The starting design is a helical minibinder of 67 residues, modelled against a bacterial nucleotidyltransferase family protein.

Target sequence: MRNEADVLALIAADPWMMAVLETARSAGLPDCWLGAGFVRRKVWDHLHGFNQATPLEDVDLLYFQPGDIGQDSERAIEAGLRSAMPEVPWSVKNQARMHLRNGDQPYTNTIDAMRYWLETPTCVAARLAEDGRLELAAPYGIDDLLHMIVRPTPAGQRRAGAYRKRLEGKNWLRQWPWTQAIWPRNG

Starting binder sequence: NSDSSLSNLYPTKEFKQFLKEFEDQDISDEEKIDELEDMIEGFESMGRTANVKALKKLLKKVKRLAQ

The two are predicted to dock like this:
Amino acid sequence: MRNEADVLALIAADPWMMAVLETARSAGLPDCWLGAGFVRRKVWDHLHGFNQATPLEDVDLLYFQPGDIGQDSERAIEAGLRSAMPEVPWSVKNQARMHLRNGDQPYTNTIDAMRYWLETPTCVAARLAEDGRLELAAPYGIDDLLHMIVRPTPAGQRRAGAYRKRLEGKNWLRQWPWTQAIWPRNG
Amino acid sequence: NSDSSLSNLYPTKEFKQFLKEFEDQDISDEEKIDELEDMIEGFESMGRTANVKALKKLLKKVKRLAQ
Repeated sequence: MRNEADVLALIAADPWMMAVLETARSAGLPDCWLGAGFVRRKVWDHLHGFNQATPLEDVDLLYFQPGDIGQDSERAIEAGLRSAMPEVPWSVKNQARMHLRNGDQPYTNTIDAMRYWLETPTCVAARLAEDGRLELAAPYGIDDLLHMIVRPTPAGQRRAGAYRKRLEGKNWLRQWPWTQAIWPRNG
Repeated sequence: NSDSSLSNLYPTKEFKQFLKEFEDQDISDEEKIDELEDMIEGFESMGRTANVKALKKLLKKVKRLAQ
């Protein structure tokens, strides 16, 4: 596995992931992507040669609607998605409001918001375009993902305590034993 | 960076509304405490002292209700 085309081919060969992507596309949300663990889990399972999918705690649906940042809209979208695919642990977040939670300046789009997440292999998203093309977006590239490196983003370096807490609270090194964590400097 | 000086003096109306919606979420007090502590750490690391003050006030309120 060497590049984005290989990641896209891996996703396209997975009927469950394609069904999730089609369900997200059908919701008709602006600038909508499936991000975070959705792509990362599939790539790391493949690189470890696992025959069974590692469970996802969440399937993160990300969209960008600056004209409607109320959380009731997110809950209504989640309910619609659960009606379509009830087994999927949908987590719907309008990225146009997330700067308020994160202490950042307002974001300009969904992929811009991902730049402020804490670790690089999580900053990867996929979507189905309206013409049926599968797309990948990765603001820090996919090299760390493909080399199984967990590295702090610039935001993760500034928020070193949050980065450490997140990695300590996750089971990634147990779930994917070939992964390597890079720890931010103290100070 | 010019906009950061105003946000350091007091929270925006949008941030205050965000905190109201956060407080009204149907999640446990323990989950709210964990999220508030995480936000405080993040805002402190960025020097957002007005936001930290507001977050700490809400954290105190949630901790009292959890007793």

The binder sits on the target through its second and third helices. From helix 2, E14 and F18 rest against target L100. Binder F18, M39 and F43 pack around target R101, which forms salt bridges with binder E35 and D38. D38 also pairs with target R159.

Nothing here is measured in a lab: every structure and every effect is a computed prediction. Each variant is compared with the parent sequence, the best design up to that point.

## Variant 1: E35R

Binder E35, on helix 3, forms a salt bridge with target R101. E35R is predicted to diminish binding sharply, and no reliable pose emerges. The likely cause is that an attractive pair becomes two neighbouring positive charges.

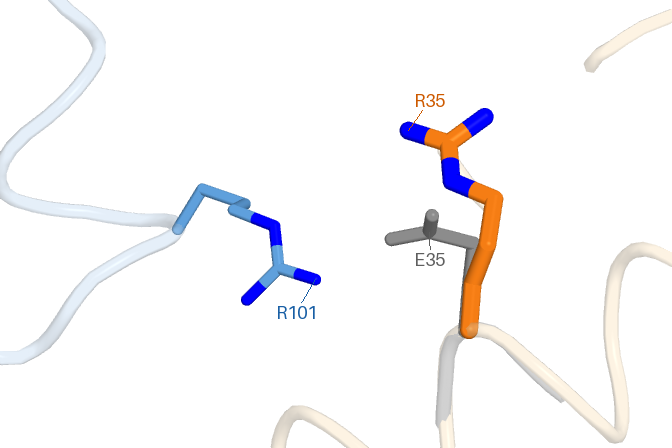
E35R laid onto the parent's pose near target R101, with the old side chain gray, the new one orange and target residues blue. The close-ups each come from a single predicted structure, whose polar contacts are dashed; the text counts only contacts that most of the models share.

## Variant 2: D34F

D34F replaces the helix 3 aspartate that pairs with target K165. The mutation is predicted to be neutral and is not kept. F34 finds no lasting contact, which suggests that this salt bridge contributes little.

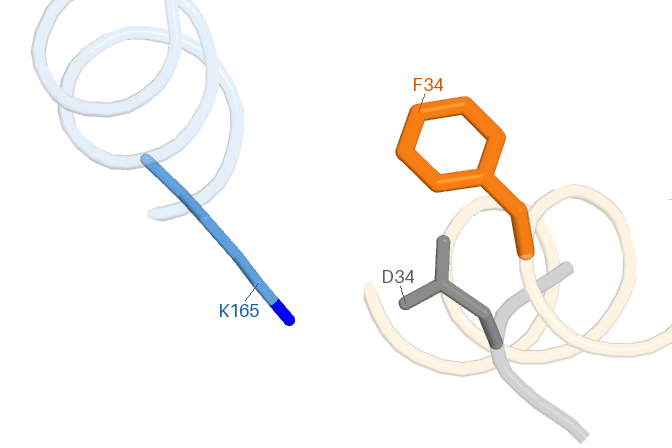
D34F with target K165.

## Variant 3: E35F

E35F puts an aromatic ring in place of the glutamate bridging to target R101. Predicted binding is about unchanged, and E35 stays. The binder adopts a different pose, with F35 against target W178, so the result does not show that the original pose tolerates losing the acid.

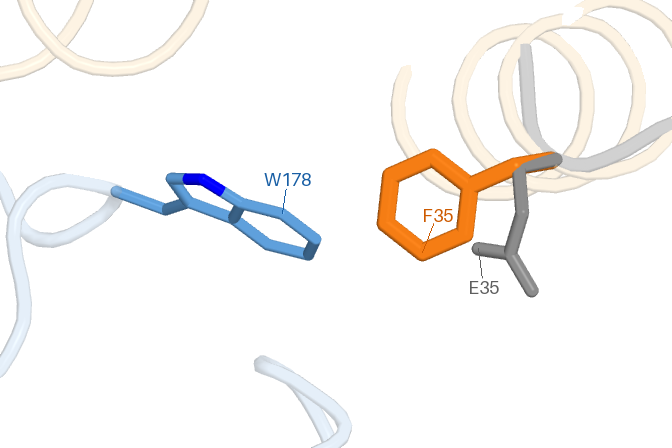
E35F with target W178, the old binder laid onto the new pose.

## Variant 4: M39Q

Binder M39, on helix 3, lies against target R101. M39Q is predicted to be strongly deleterious and leaves the binder without a dependable placement. Arginine has a hydrocarbon stem beneath its charged tip, and methionine probably covers it better than a polar amide can.

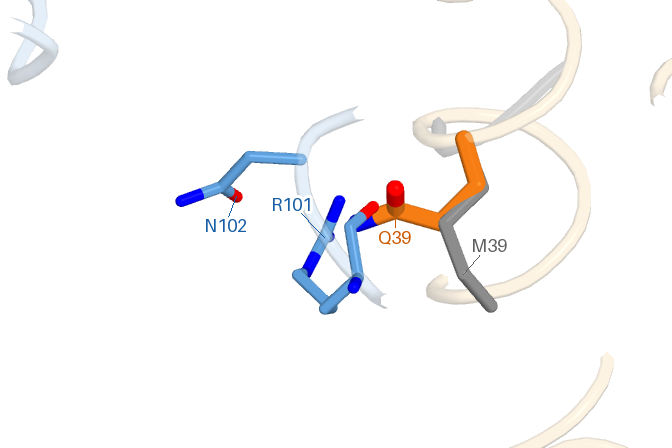
M39Q laid onto the parent's pose, with target R101 and N102.

## Variant 5: R48K

In the loop after helix 3, binder R48 hydrogen-bonds to the backbone of target G103. R48K is predicted to boost binding and enters the parent sequence. Lysine keeps the positive charge but only grazes G103 in this model, so the contacts do not explain the gain.

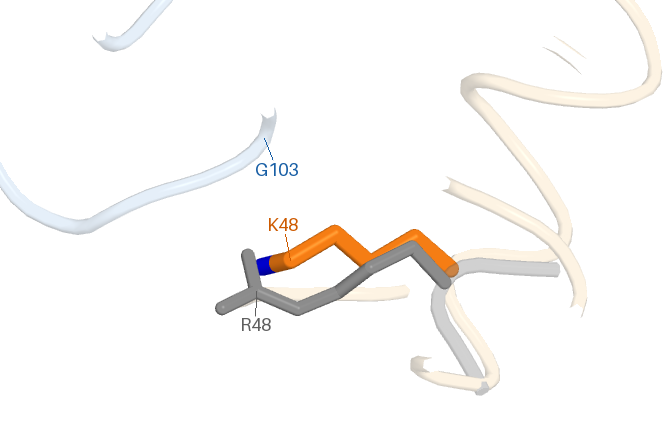
R48K with target G103.

## Variant 6: E41S

E41S shortens a helix 3 side chain that rests on target G161. It is predicted to diminish binding. S41 makes no consistent contact, although binder E21 gains a hydrogen bond to target Q71. Serine is probably too short to reach the target, and it also favors helices less than glutamate.

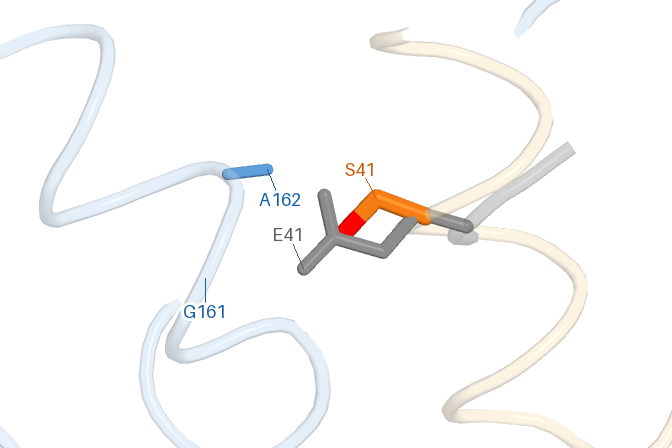
E41S with target G161 and A162.

## Variant 7: F22Y

Binder F22, on helix 2, just brushes target Q71, and F22Y adds a hydroxyl to its ring. The prediction is deleterious. Y22 remains at the same margin, while binder D38 trades target R159 for K165. The hydroxyl may disturb the binder's own packing, shifting helix 3.

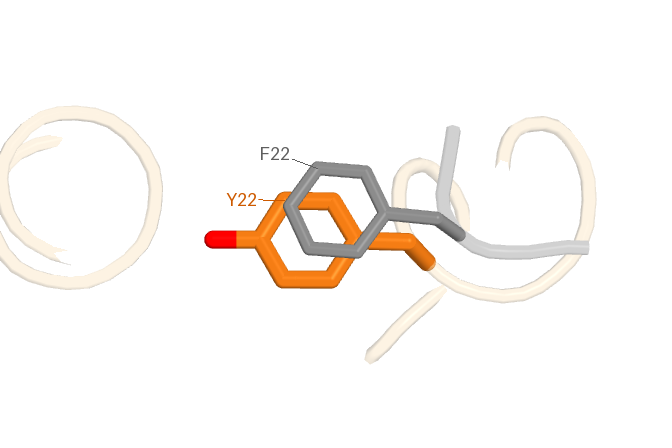
F22Y, with no target residue close enough to draw.

## Variant 8: E21K

E21K reverses the charge of a helix 2 residue that packs against target Q71. Binding is predicted to diminish greatly, and no convincing pose is found. Glutamate can accept hydrogen bonds from a glutamine's side chain or backbone, whereas lysine's amine only donates, which may account for the loss.

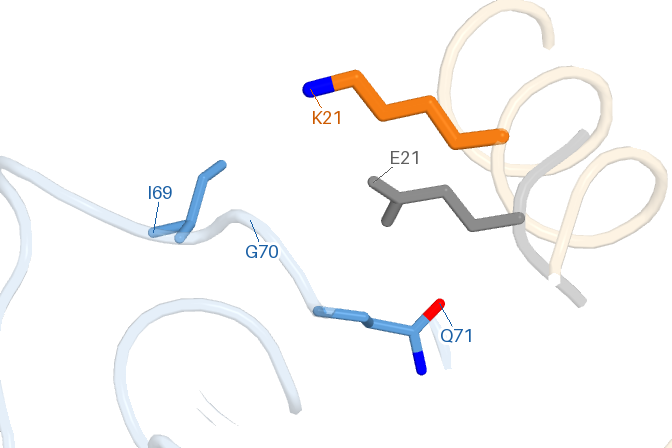
E21K with target I69, G70 and Q71.

## Variant 9: F18Y

On helix 2, binder F18 covers target L100 and R101. F18Y is predicted to be deleterious. Tyrosine keeps those neighbours and also reaches target Q71 and R97, while binder E21 and Q25 gain hydrogen bonds to Q71. Binder D38 again leaves target R159 for K165. That exchange, or the cost of burying a hydroxyl, may outweigh the added contacts.

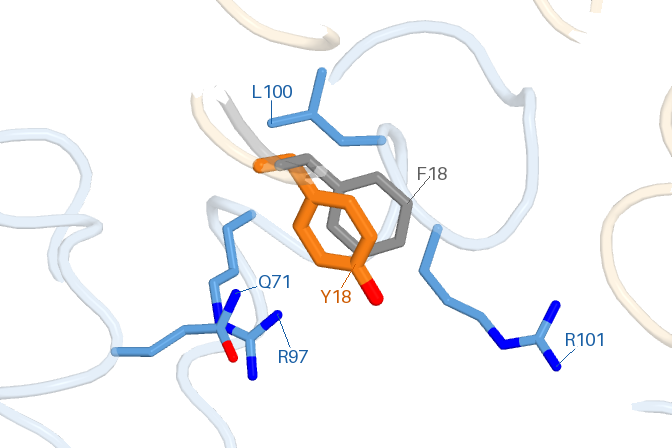
F18Y with target Q71, R97, L100 and R101.

## Variant 10: F18I

F18I replaces the same ring over target L100 and R101 with a branched aliphatic side chain. This is predicted to diminish binding severely, with no trustworthy pose. Together with the tyrosine result, it suggests that the site needs a flat ring without a polar tip.

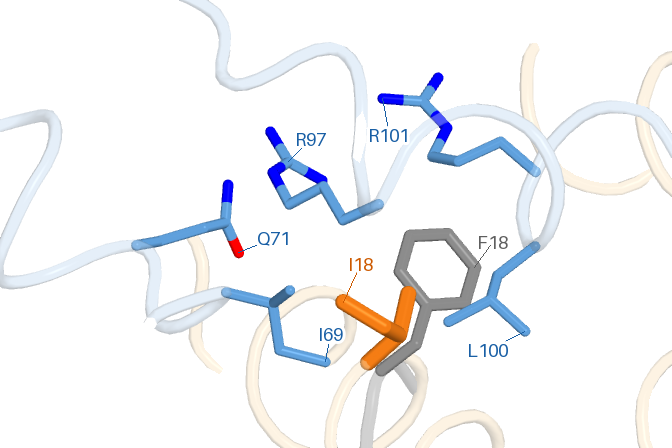
F18I with target I69, Q71, R97, L100 and R101.

## Variant 11: E35W

E35W exchanges the acidic partner of target R101 for tryptophan. The mutation is predicted to be highly deleterious, and the binder's placement becomes uncertain. None of the three replacements here yields a convincing model of the original pose, which therefore seems to depend on the salt bridge.

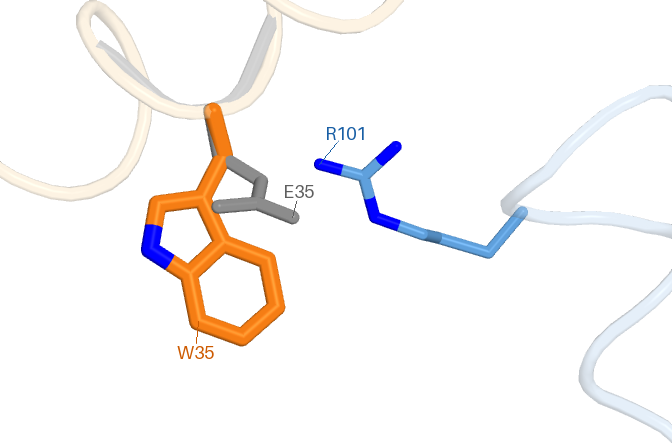
E35W laid onto the parent's pose, with target R101.

## Variant 12: M46R

Near the end of helix 3, binder M46 sits against target G103. M46R is predicted to be beneficial and joins R48K in the parent sequence. R46 forms a salt bridge with target D104, which apparently outweighs the like charge of nearby target R158. Other gains may help: binder E41 pairs with target R159, and binder E21 and Q25 hydrogen-bond to target Q71.

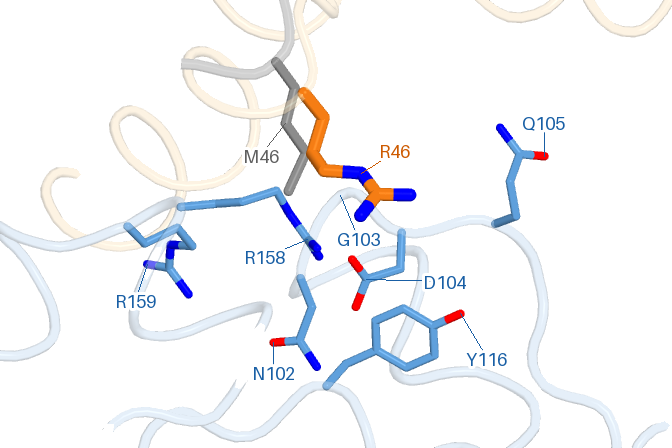
M46R with target N102, G103, D104, Q105, Y116, R158 and R159.

## Variant 13: E21H

Binder E21 now both packs against target Q71 and hydrogen-bonds to its backbone. E21H is predicted to diminish binding by a wide margin. Histidine makes only glancing contact, and binder Q25 loses its bond to Q71 too. Like lysine, histidine seems unable to replace a carboxylate at the end of a flexible arm.

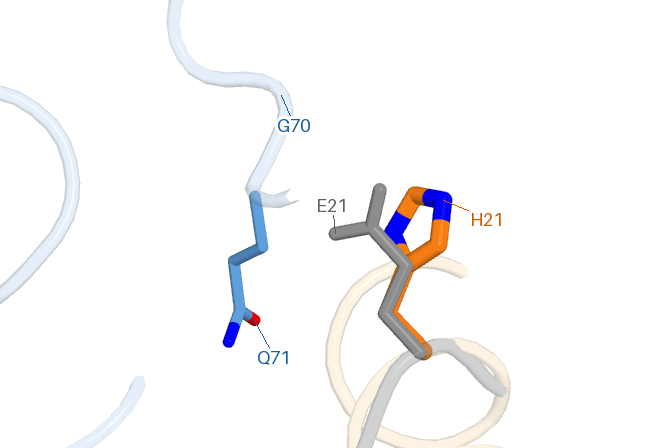
E21H with target G70 and Q71.

## Variant 14: L9K

Binder L9, on helix 1, has no regular contact with the target. L9K is predicted to be neutral and is not adopted. K9 also stays off the interface, which probably explains the tolerance. A hydrogen bond from binder K48 to the backbone of target G103, present in the current parent, disappears without evident cost.

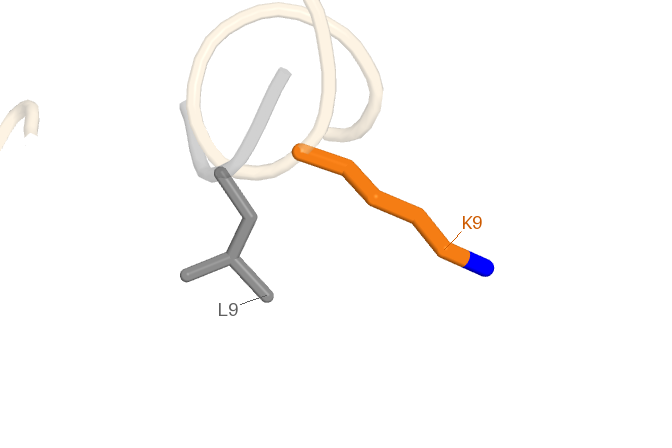
L9K, with no target residue close enough to draw.

## Variant 15: G42A

Within helix 3, binder G42 lightly touches target N102 and R159. G42A is predicted to boost binding and is carried forward. The new methyl group packs against R159, while binder F43 gains contact with target L100 and loses it with N102. Alanine probably fills a small gap, and it may also steady the helix.

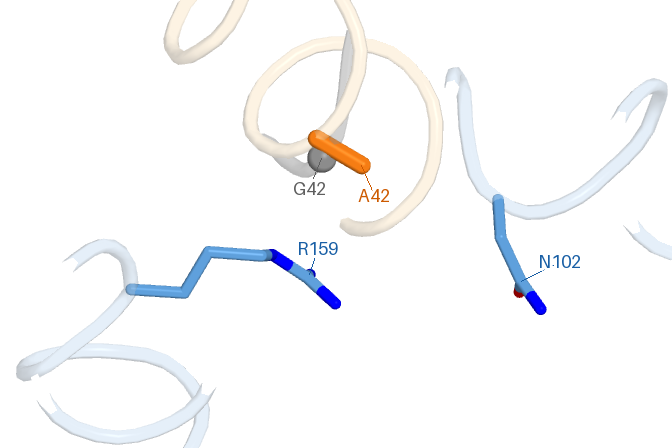
G42A with target N102 and R159.

## The resulting design

The best design overall is G42A/M46R/R48K. It is predicted to bind far better than the starting design, with a confidently modelled interface.

Final binder sequence: NSDSSLSNLYPTKEFKQFLKEFEDQDISDEEKIDELEDMIEAFESRGKTANVKALKKLLKKVKRLAQ

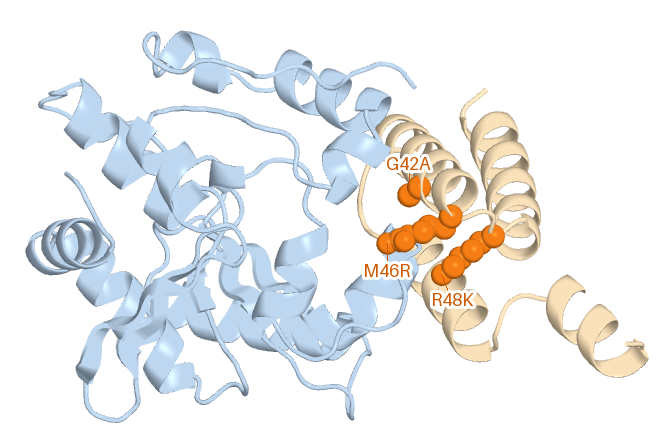
The final complex, with the target pale blue, the binder pale orange and the side chains that differ from the start as orange spheres.

## What this target wants

The predictions favor a binder built around target L100 and R101. Nonpolar side chains cover this patch, with phenylalanine at binder position 18 and methionine at 39, while E35 and D38 meet the arginine's charge. Binder E14 and F43 also contact L100, although neither they nor D38 are tested by mutation.

On one flank, target Q71 favors glutamate at binder position 21, supported by Q25. On the other, target R159 takes the acids at 38 and 41 and a small alanine at 42. Arginine at 46 reaches target D104, and lysine is preferred to arginine at 48, beside target G103.

The changes predicted to be worth avoiding are replacing the glutamates at 21 and 35, making 39 polar, shortening 41, removing the ring at 18, and adding a hydroxyl at 18 or 22. Positions 9 and 34 each tolerate the one substitution tried and appear to carry little of the interface.